Antibody replacements against a helix-turn-helix protein

The target is a helix-turn-helix domain-containing protein from Alphaproteobacteria.

Target sequence: MTIREIFARNLRRLRHSRRLSQEKLAHLAGIDRTYVSSLERSVYSPTIDMVATLATILEVSPEDLLRADLAVAAPGETTREELFPS

Starting antibody Fv, numbered sequentially along each chain: VH: EVQLVESGGGLVQPGGSLRLSCAASEFTLSSYFMSWVRQAPGKGLEWVSVIVNTGFAHYADSVKGRFTISRDSSKNTLYLQMNSLRAEDTAVYYCARVAYGIYFDYWGQGTLVTVSS VL: DIQMTQPPSPLFASVGDRVTITCRASQSIDNRLAWYQQKPGKAPKLLIYKASTLQSGVPSRFSGSGSETEFTLTISSLQPDDFATYYCQQYQGLLTTFGQGTKVEIK

The predicted pose of the binder on its target:
């Protein structure tokens, strides 16, 4: 998997685990929903600052968004799972 | 060590305006979400505003339309412009750095705003 | 808006006591809860985030537990330095809110 594909997967998984729609995540970050969709489809490479913005909202470190081994709860369920070591 | 120093508080009449400043040291302010949190005398904490590192801002309903959060990257300084001030805006105003999640890992010592005739 | 409720203040305790402070959310906030300590005339200090993760430099006698709507801050053996007001904060939504605070006072 490419780093862009890893980021897109982690973004989608973390967004689902926090029960955020693409629209809600975009609003929180101050960006367009279509840009969130494009990031999750690996169409665009985010800036380093955008990675940090999304990490802050998703309550992870920026490096966690780029990890291939990210453990995330199953999508589509209410989840409270602590996903990362501090 | 990370430090946040607020200034610009004082006594102002209802309907007046005031601009608060928060000087940051030991980190680049524009790389973080930054927030204002206030505390009325003898009361609890109330979130006021946050600026996202993209520059986009969010406000509590009680201040929306009256307060504007902003920053100046060249001065490493956060601002809160407060217009149409009311007695219920009387509080100590804290500048706070946002961690990963909208919680606050570093706080300034606060600046007192008193809105009174 | 998500309301955060803490028990009535003050809570009286003695040095050495195990102290438990509760916080309830009006709806599920998963683990998006922080705890702060504030002493008179001072800014708040972050103790706990993600409901149970201890902030760096905070003594290990502090711990947090709970999820969804019910949360607890525990001080395992109260020290003289721990007499303060404790606030919980939810950050599930953009419109973060605080509890009204629980003051721990000497018995």
């Amino acid at each position: 998997m490419t780093i862009r594909e890893i980021f897109a997967r982690n973004l989608r998984r973390l967004r689902h685990s926090r029960r955020l729609s693409q629209e809600k995540l975009a609003h929180l970050a101050g960006i367009d929903r279509t840009y969130v969709s494009s990031l999750e489809r690996s169409v665009y490479s985010p800036t380093i600052d955008m990675v940090a913005t999304l990490a802050t909202i998703l309550e992870v470190s920026p490096e966690d968004l780029l990890r291939a081994d990210l453990a995330v709860a199953a999508p589509g369920e209410t989840t409270r799972e602590e996903l990362f070591p501090s | 060590e990370v430090q946040l120093v607020e200034s610009g508080g004082g006594l102002v009449q209802p309907g007046g305006s005031l601009r608060l400043s928060c000087a940051a040291s030991e980190f680049t302010l524009s790389s973080y979400f930054m927030s204002w949190v206030r505390q009325a005398p003898g009361k609890g904490l109330e979130w006021v505003s946050v600026i996202v590192n993209t520059g986009f801002a969010h406000y509590a309903d009680s201040v929306k339309g009256r307060f504007t959060i902003s920053r100046d990257s060249s001065k490493n300084t956060l601002y809160l412009q407060m217009n149409s001030l009311r007695a219920e805006d009387t509080a100590v105003y804290y500048c706070a750095r946002v961690a990963y999640g909208i919680y606050f890992d570093y706080w300034g010592q606060g600046t007192l705003v008193t809105v009174s005739s | 808006d998500i309301q955060m409720t803490q028990p009535p203040s003050p809570l009286f305790a003695s040095v050495g006591d195990r102290v438990t402070i509760t916080c309830r959310a009006s709806q599920s906030i998963d683990n998006r809860l922080a705890w702060y300590q504030q002493k008179p005339g001072k800014a708040p200090k972050l103790l706990i985030y993600k409901a149970s993760t201890l902030q760096s430099g905070v003594p290990s006698r502090f711990s947090g537990s709970g999820s969804e709507t019910e949360f607890t801050l525990t001080i395992s053996s109260l020290q003289p330095d721990d007499f303060a007001t404790y606030y919980c904060q939810q950050y599930q939504g953009l419109l973060t809110t605080f509890g009204q605070g629980t003051k721990v006072e000497i018995k």

All structures here are modeled, and every binding effect is a prediction drawn from them rather than a measurement.

What does heavy-chain Tyr100Ala do in CDR-H3? Predicted binding is improved. Tyrosine lies across target Ala55, Thr56 and Glu59 through Pro62, whereas alanine touches only Glu59. The antibody shifts, giving up a hydrogen bond to the target Ala29 backbone while its light chain reaches target Arg19 and His27. Removing the ring may allow a better overall fit. This variant becomes the baseline.

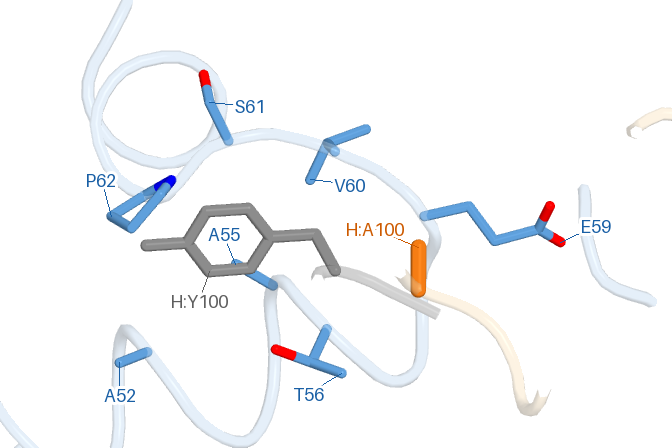
Heavy-chain Tyr100Ala near target Thr56, Glu59 and Pro62, with the old side chain gray, the new one orange and target residues blue. Throughout, dashed lines are the polar contacts of just the one model drawn; the discussion ignores those that don't recur across predictions.

How does heavy-chain Gly101Arg/Tyr103Lys fare in the same loop? Predicted binding is greatly reduced. Gly101 makes a backbone-to-backbone hydrogen bond with target Thr56; arginine instead bonds to the target Glu59 backbone. Position 103 loses its faint touch on Glu59. The lost glycine bond is a plausible cause, though the replacements are not separated. As after any reduction, the baseline stays.

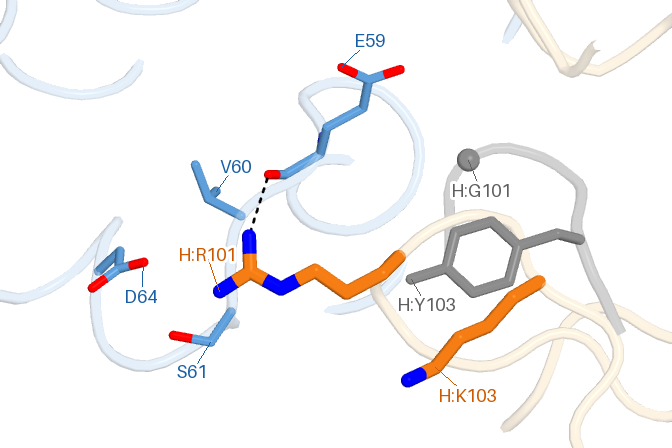
Heavy-chain Gly101Arg/Tyr103Lys near target Glu59 and Asp64, with the old binder laid onto the new pose.

What about heavy-chain Ala100Tyr with light-chain Thr96Val? The pair reduces predicted binding. Tyrosine again covers target Ala55, Thr56 and Val60 through Pro62, but the light chain loses contacts with target Arg19 and Glu59. Neither residue at light-chain 96, in CDR-L3, steadily touches the target, so the ring is the likelier cause.

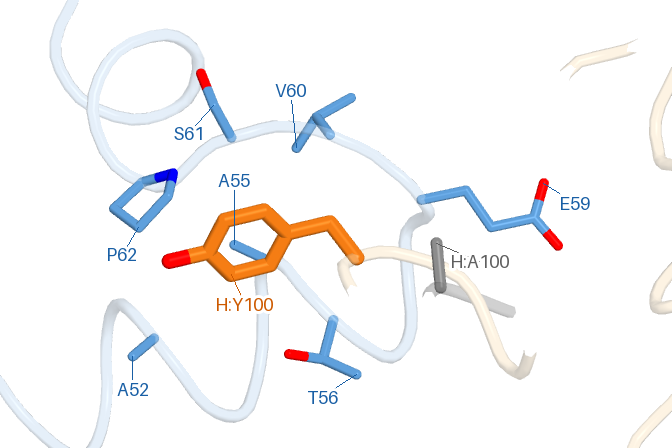
Heavy-chain Ala100Tyr beside target Ala55, Thr56 and Pro62.

What follows from heavy-chain Asn53Gln with light-chain Gly93Leu? Predicted binding is improved. In CDR-H2, asparagine hydrogen-bonds to target Thr53 and the Asp49 backbone. The longer glutamine rests on target Ala52 and bonds to both Thr53 and Thr56, and the backbone at heavy-chain 53 and 54 also engages Thr53. Leu93 only grazes target Lys24, and the light chain lets go of Arg19. The richer hydrogen bonding may explain the gain, although credit cannot be divided. Both replacements enter the baseline.

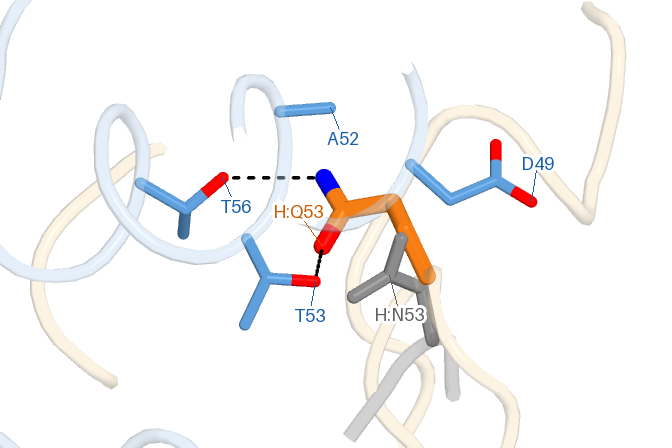
Heavy-chain Asn53Gln among target Asp49, Ala52, Thr53 and Thr56.

How does heavy-chain Gln53Asn/Gly101Ser compare? Predicted binding is sharply reduced. Asparagine keeps a bond to target Thr53 but no longer reaches Thr56. Serine leans on target Glu59 in place of glycine's backbone bond to Thr56. Both hydrogen-bond links to that threonine thus disappear together, which may account for the drop.

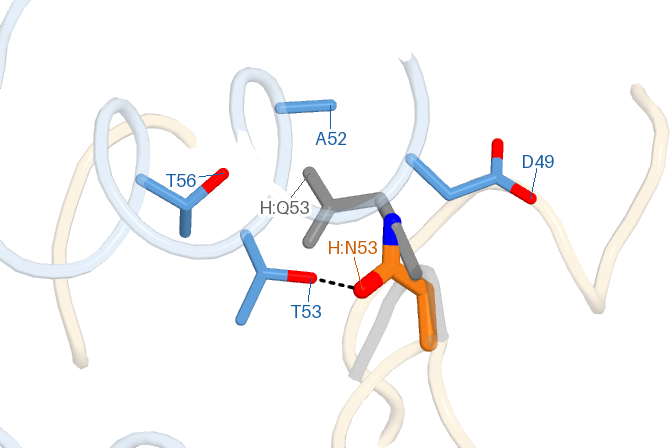
Heavy-chain Gln53Asn near target Ala52, Thr53 and Thr56.

What happens with heavy-chain Phe33Leu and light-chain Tyr91Trp? The model shows greatly reduced binding. Phe33, in CDR-H1, covers target Thr53, Thr56 and Ile57, while the smaller leucine reaches only Thr56. In CDR-L3, tryptophan turns a faint contact with target Glu59 into a hydrogen bond, but the antibody shifts and heavy-chain Gly101 loses its bond to Thr56. Either replacement could unsettle the fit.

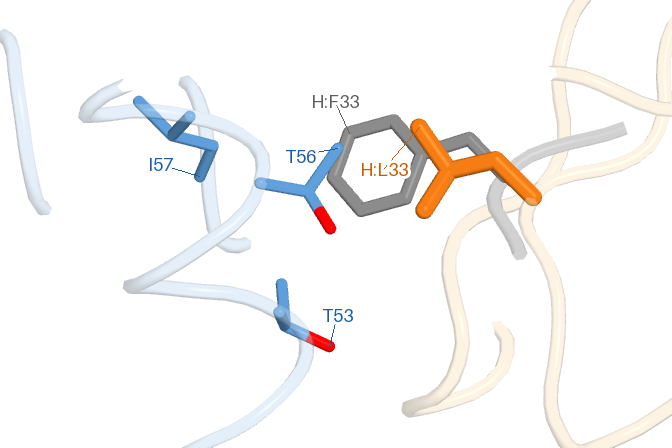
Heavy-chain Phe33Leu against target Thr53, Thr56 and Ile57.

And heavy-chain Phe33Asp on its own? Predicted binding is drastically reduced. No reliable bound arrangement emerges, so new contacts cannot be described. A short, charged side chain is probably a poor substitute for a ring lying on the nonpolar parts of target Thr53, Thr56 and Ile57.

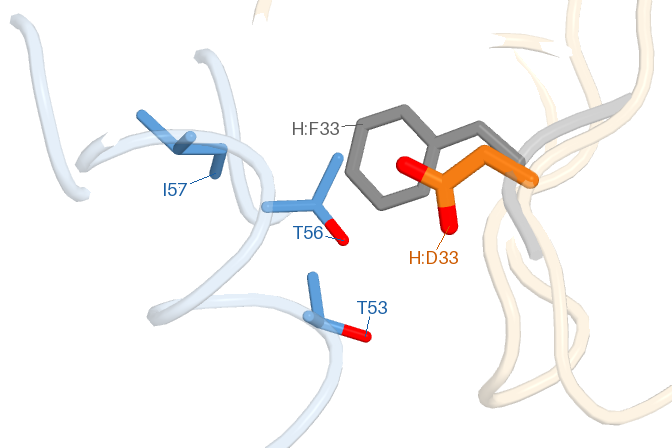
Heavy-chain Phe33Asp laid onto the earlier design's pose, beside target Thr53, Thr56 and Ile57.

What is the effect of light-chain Tyr91Gly? It reduces predicted binding. Tyrosine only brushes target Glu59, and glycine makes no steady contact, but heavy-chain Gly101 also loses its bond to target Thr56. The ring may help by supporting the neighboring CDR-H3.

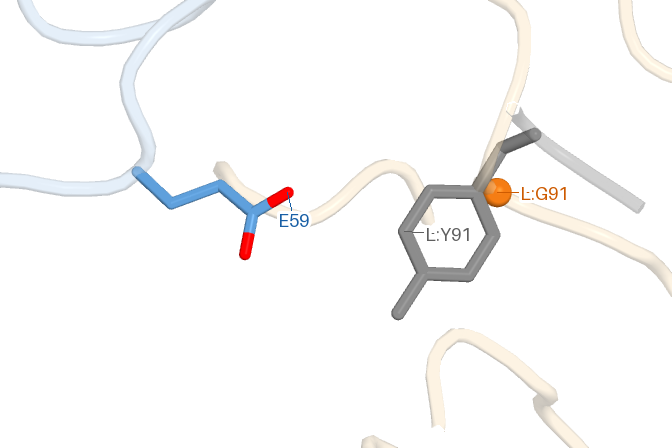
Light-chain Tyr91Gly near target Glu59.

How does heavy-chain Thr54Ser turn out? Predicted binding is much reduced. This CDR-H2 threonine sits against target Asp49 and Met50 and bonds through its backbone to Thr53. Serine merely skims target Ala29 and Thr53, and heavy-chain Gln53 loses its own backbone bond to Thr53. Threonine's extra methyl group seems to help seat the loop.

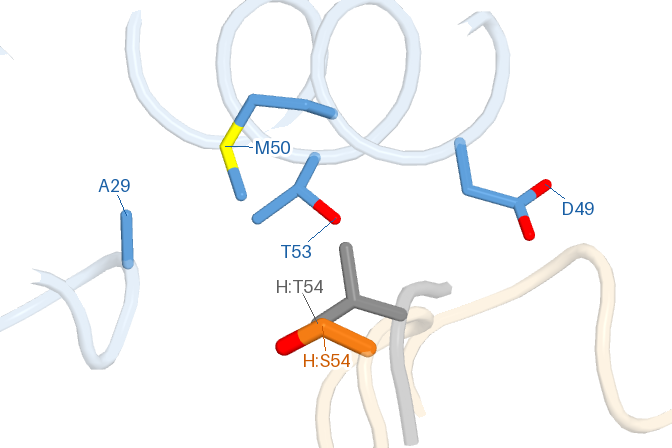
Heavy-chain Thr54Ser among target Ala29, Asp49, Met50 and Thr53.

What comes of light-chain Arg32Tyr/Leu93Tyr? The result is strongly reduced predicted binding. Arg32, in CDR-L1, forms a salt bridge with target Glu59 and lies against Arg18 despite their like charges. Neutral tyrosine hardly reaches either, while position 93 still just grazes target Lys24. The missing bridge is the likeliest cause, and a new one between light-chain Asp30 and target Arg19 does not compensate.

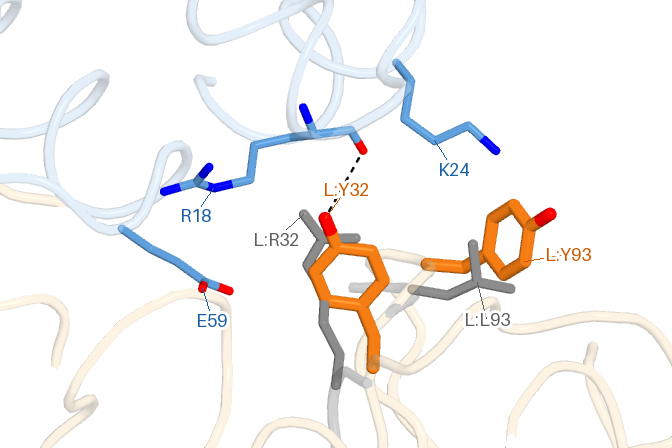
Light-chain Arg32Tyr/Leu93Tyr near target Arg18, Lys24 and Glu59.

What does heavy-chain Phe33Tyr do? Predicted binding is greatly reduced. The added hydroxyl bonds to the target Thr53 backbone, and the ring still meets Thr53 and Thr56, but contact with Ile57 is gone. Along with the leucine and aspartate variants, this suggests that the site needs a nonpolar ring spanning all the way to Ile57.

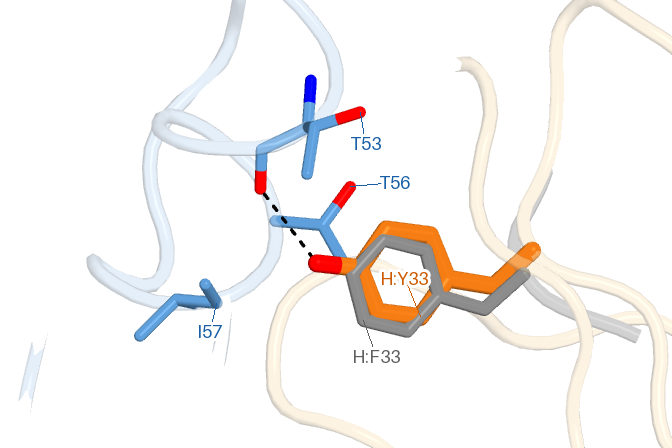
Heavy-chain Phe33Tyr beside target Thr53, Thr56 and Ile57.

How does heavy-chain Ala100Tyr behave alone? Predicted binding is reduced. Tyrosine adds target Thr56 and Val60 through Pro62 to alanine's Glu59 contact. Meanwhile heavy-chain Gln53 and Thr54 lose their backbone bonds to target Thr53, and heavy-chain His58 leaves target His27. The ring's broad contact appears to come at the expense of the fit elsewhere.

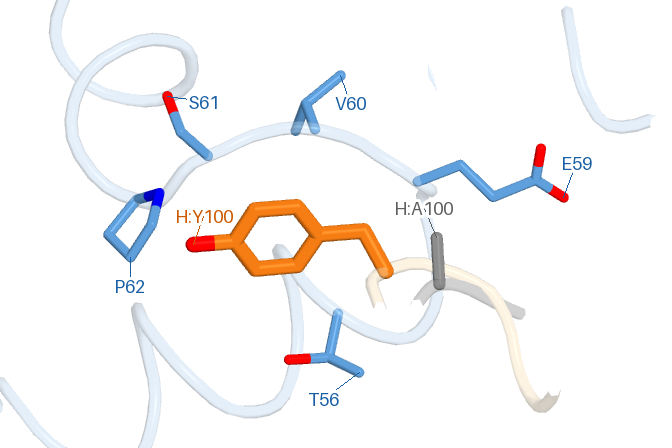
Heavy-chain Ala100Tyr near target Thr56, Glu59 and Pro62.

What about heavy-chain Phe56Tyr/Ile102Gly? Together they improve predicted binding. Either ring at position 56, in CDR-H2, rests on target Gly30, and neither residue at 102, in CDR-H3, holds a steady contact. The backbone of light-chain Gln92 gains a hydrogen bond to target Arg18, but the local contacts do not explain the improvement or assign it to either replacement. Both join the baseline.

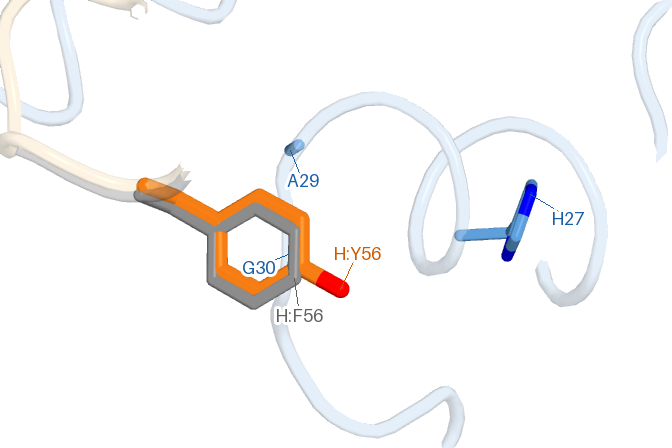
Heavy-chain Phe56Tyr near target His27, Ala29 and Gly30.

What happens with heavy-chain Gln53Asp? Predicted binding is severely reduced. The model finds no dependable pose to replace the one in which glutamine bonds to target Thr53 and Thr56. Aspartate is shorter, lacks a side-chain hydrogen-bond donor and would bring negative charge near target Asp49, any of which could contribute.

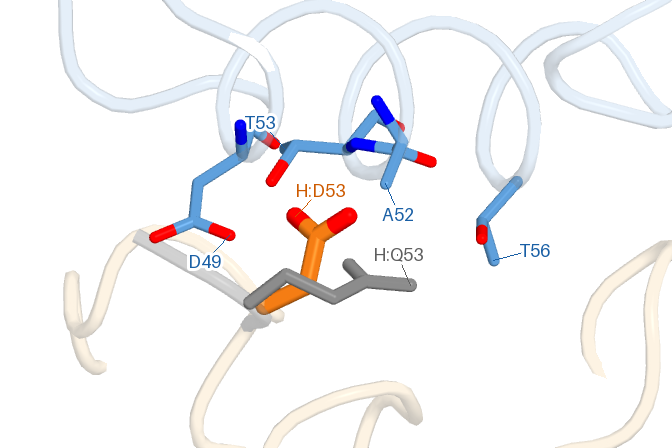
Heavy-chain Gln53Asp laid onto the earlier design's pose, near target Asp49, Thr53 and Thr56.

How does light-chain Arg32Asn/Leu94Ile perform? Predicted binding is reduced. Asparagine barely reaches target Glu59, giving up the salt bridge and the Arg18 contact. In CDR-L3, position 94 moves from target Leu28 to Ile57, light-chain Leu95 takes over Leu28, and light-chain Gln92 loses its bond to Arg18. As with tyrosine at 32, the lost charge pair is a plausible but unisolated cause.

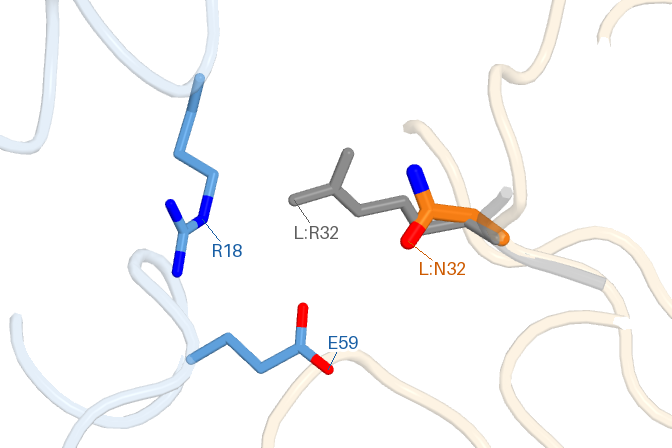
Light-chain Arg32Asn beside target Arg18 and Glu59.

What follows from heavy-chain Tyr56Ile with light-chain Leu94Phe? Predicted binding is far reduced. Position 56 still meets target Gly30 and position 94 still meets target Leu28, so the contacts leave the drop unexplained. Shape may matter, since one site loses a flat ring and the other gains one.

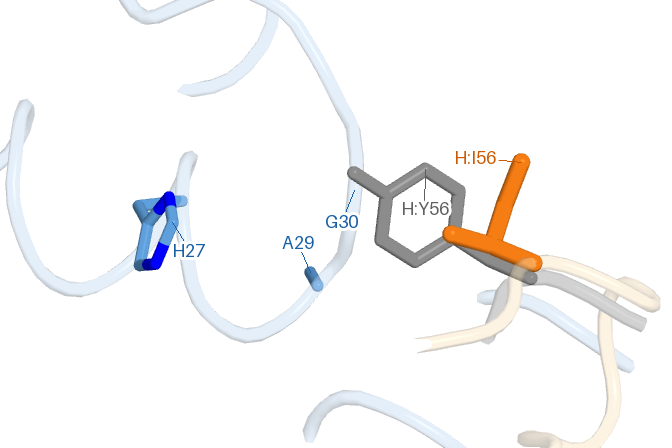
Heavy-chain Tyr56Ile near target His27, Ala29 and Gly30.

What do heavy-chain Gly101Gln and light-chain Leu93Asn do together? They greatly reduce predicted binding. In the baseline, Gly101 bonds to target Thr56 and Leu93 now rests on target Lys24; the variant has no trustworthy pose. Arginine, serine and glutamine at 101 all accompany large drops, suggesting that this close backbone approach needs glycine, though none is tested alone.

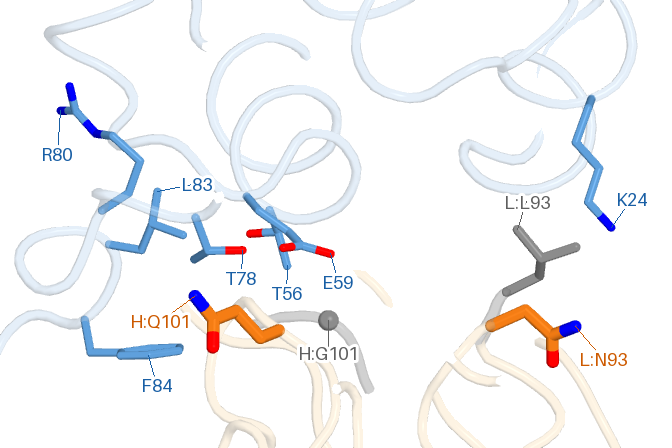
Heavy-chain Gly101Gln and light-chain Leu93Asn, with target residues including Lys24, Thr56 and Glu59.

How does heavy-chain His58Ser with light-chain Leu93Glu fare? Predicted binding is heavily reduced. His58, in CDR-H2, lies against target His27 and Leu28 and bonds to the Leu28 backbone, whereas the short serine makes no steady contact. Glutamate forms a salt bridge with target Lys24, but light-chain Gln92 loses its bond to Arg18. The new charge pair apparently cannot offset these losses.

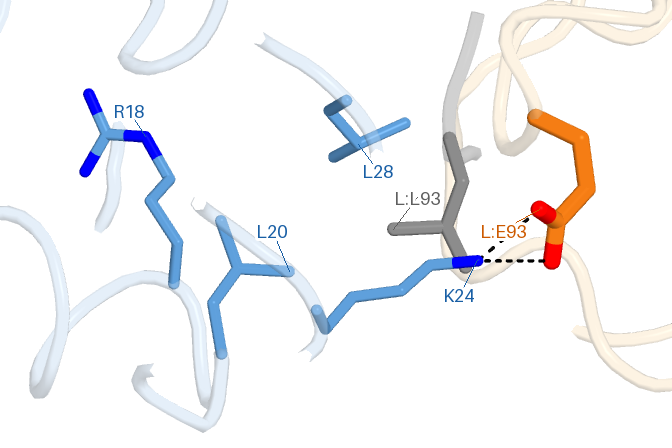
Light-chain Leu93Glu near target Arg18, Leu20, Lys24 and Leu28.

The best design overall carries heavy-chain Asn53Gln/Phe56Tyr/Tyr100Ala/Ile102Gly and light-chain Gly93Leu. Its predicted binding is greatly improved over the start, and its interface is modeled with confidence.

Final sequence: VH: EVQLVESGGGLVQPGGSLRLSCAASEFTLSSYFMSWVRQAPGKGLEWVSVIVQTGYAHYADSVKGRFTISRDSSKNTLYLQMNSLRAEDTAVYYCARVAAGGYFDYWGQGTLVTVSS VL: DIQMTQPPSPLFASVGDRVTITCRASQSIDNRLAWYQQKPGKAPKLLIYKASTLQSGVPSRFSGSGSETEFTLTISSLQPDDFATYYCQQYQLLLTTFGQGTKVEIK

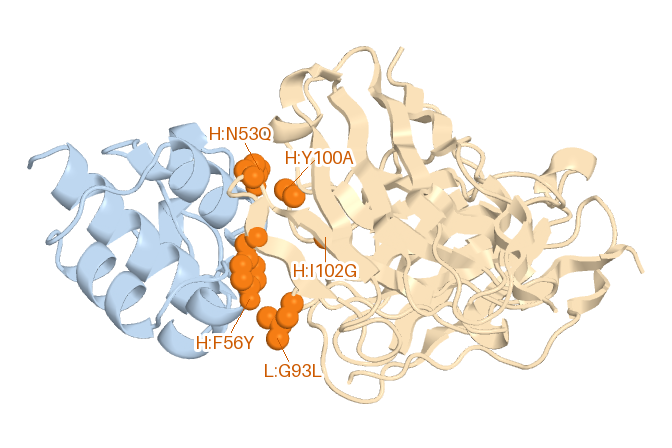
The final complex, with the target pale blue, the binder pale orange and side chains that differ from the start as orange spheres.

What does this target want from a binder? The predictions favor a close fit to the target helix bearing Thr53, Thr56 and Ile57. In the heavy chain, that means phenylalanine's nonpolar ring at 33, glutamine's long neutral amide at 53, threonine at 54, small alanine at 100 and probably glycine at 101. On evidence from paired replacements, they also favor a ring at heavy-chain 56 over target Gly30, histidine at heavy-chain 58 against target His27 and Leu28, and arginine at light-chain 32 opposite target Glu59. The light chain keeps a supporting tyrosine at 91 and leucines at 93 and 94, facing target Lys24 and Leu28.

The predictions disfavor aspartate at heavy-chain 33 or 53, a hydroxyl on the ring at 33, serine at 54 and tyrosine at 100. They also warn against trading an existing fit for an extra hydrogen bond or salt bridge.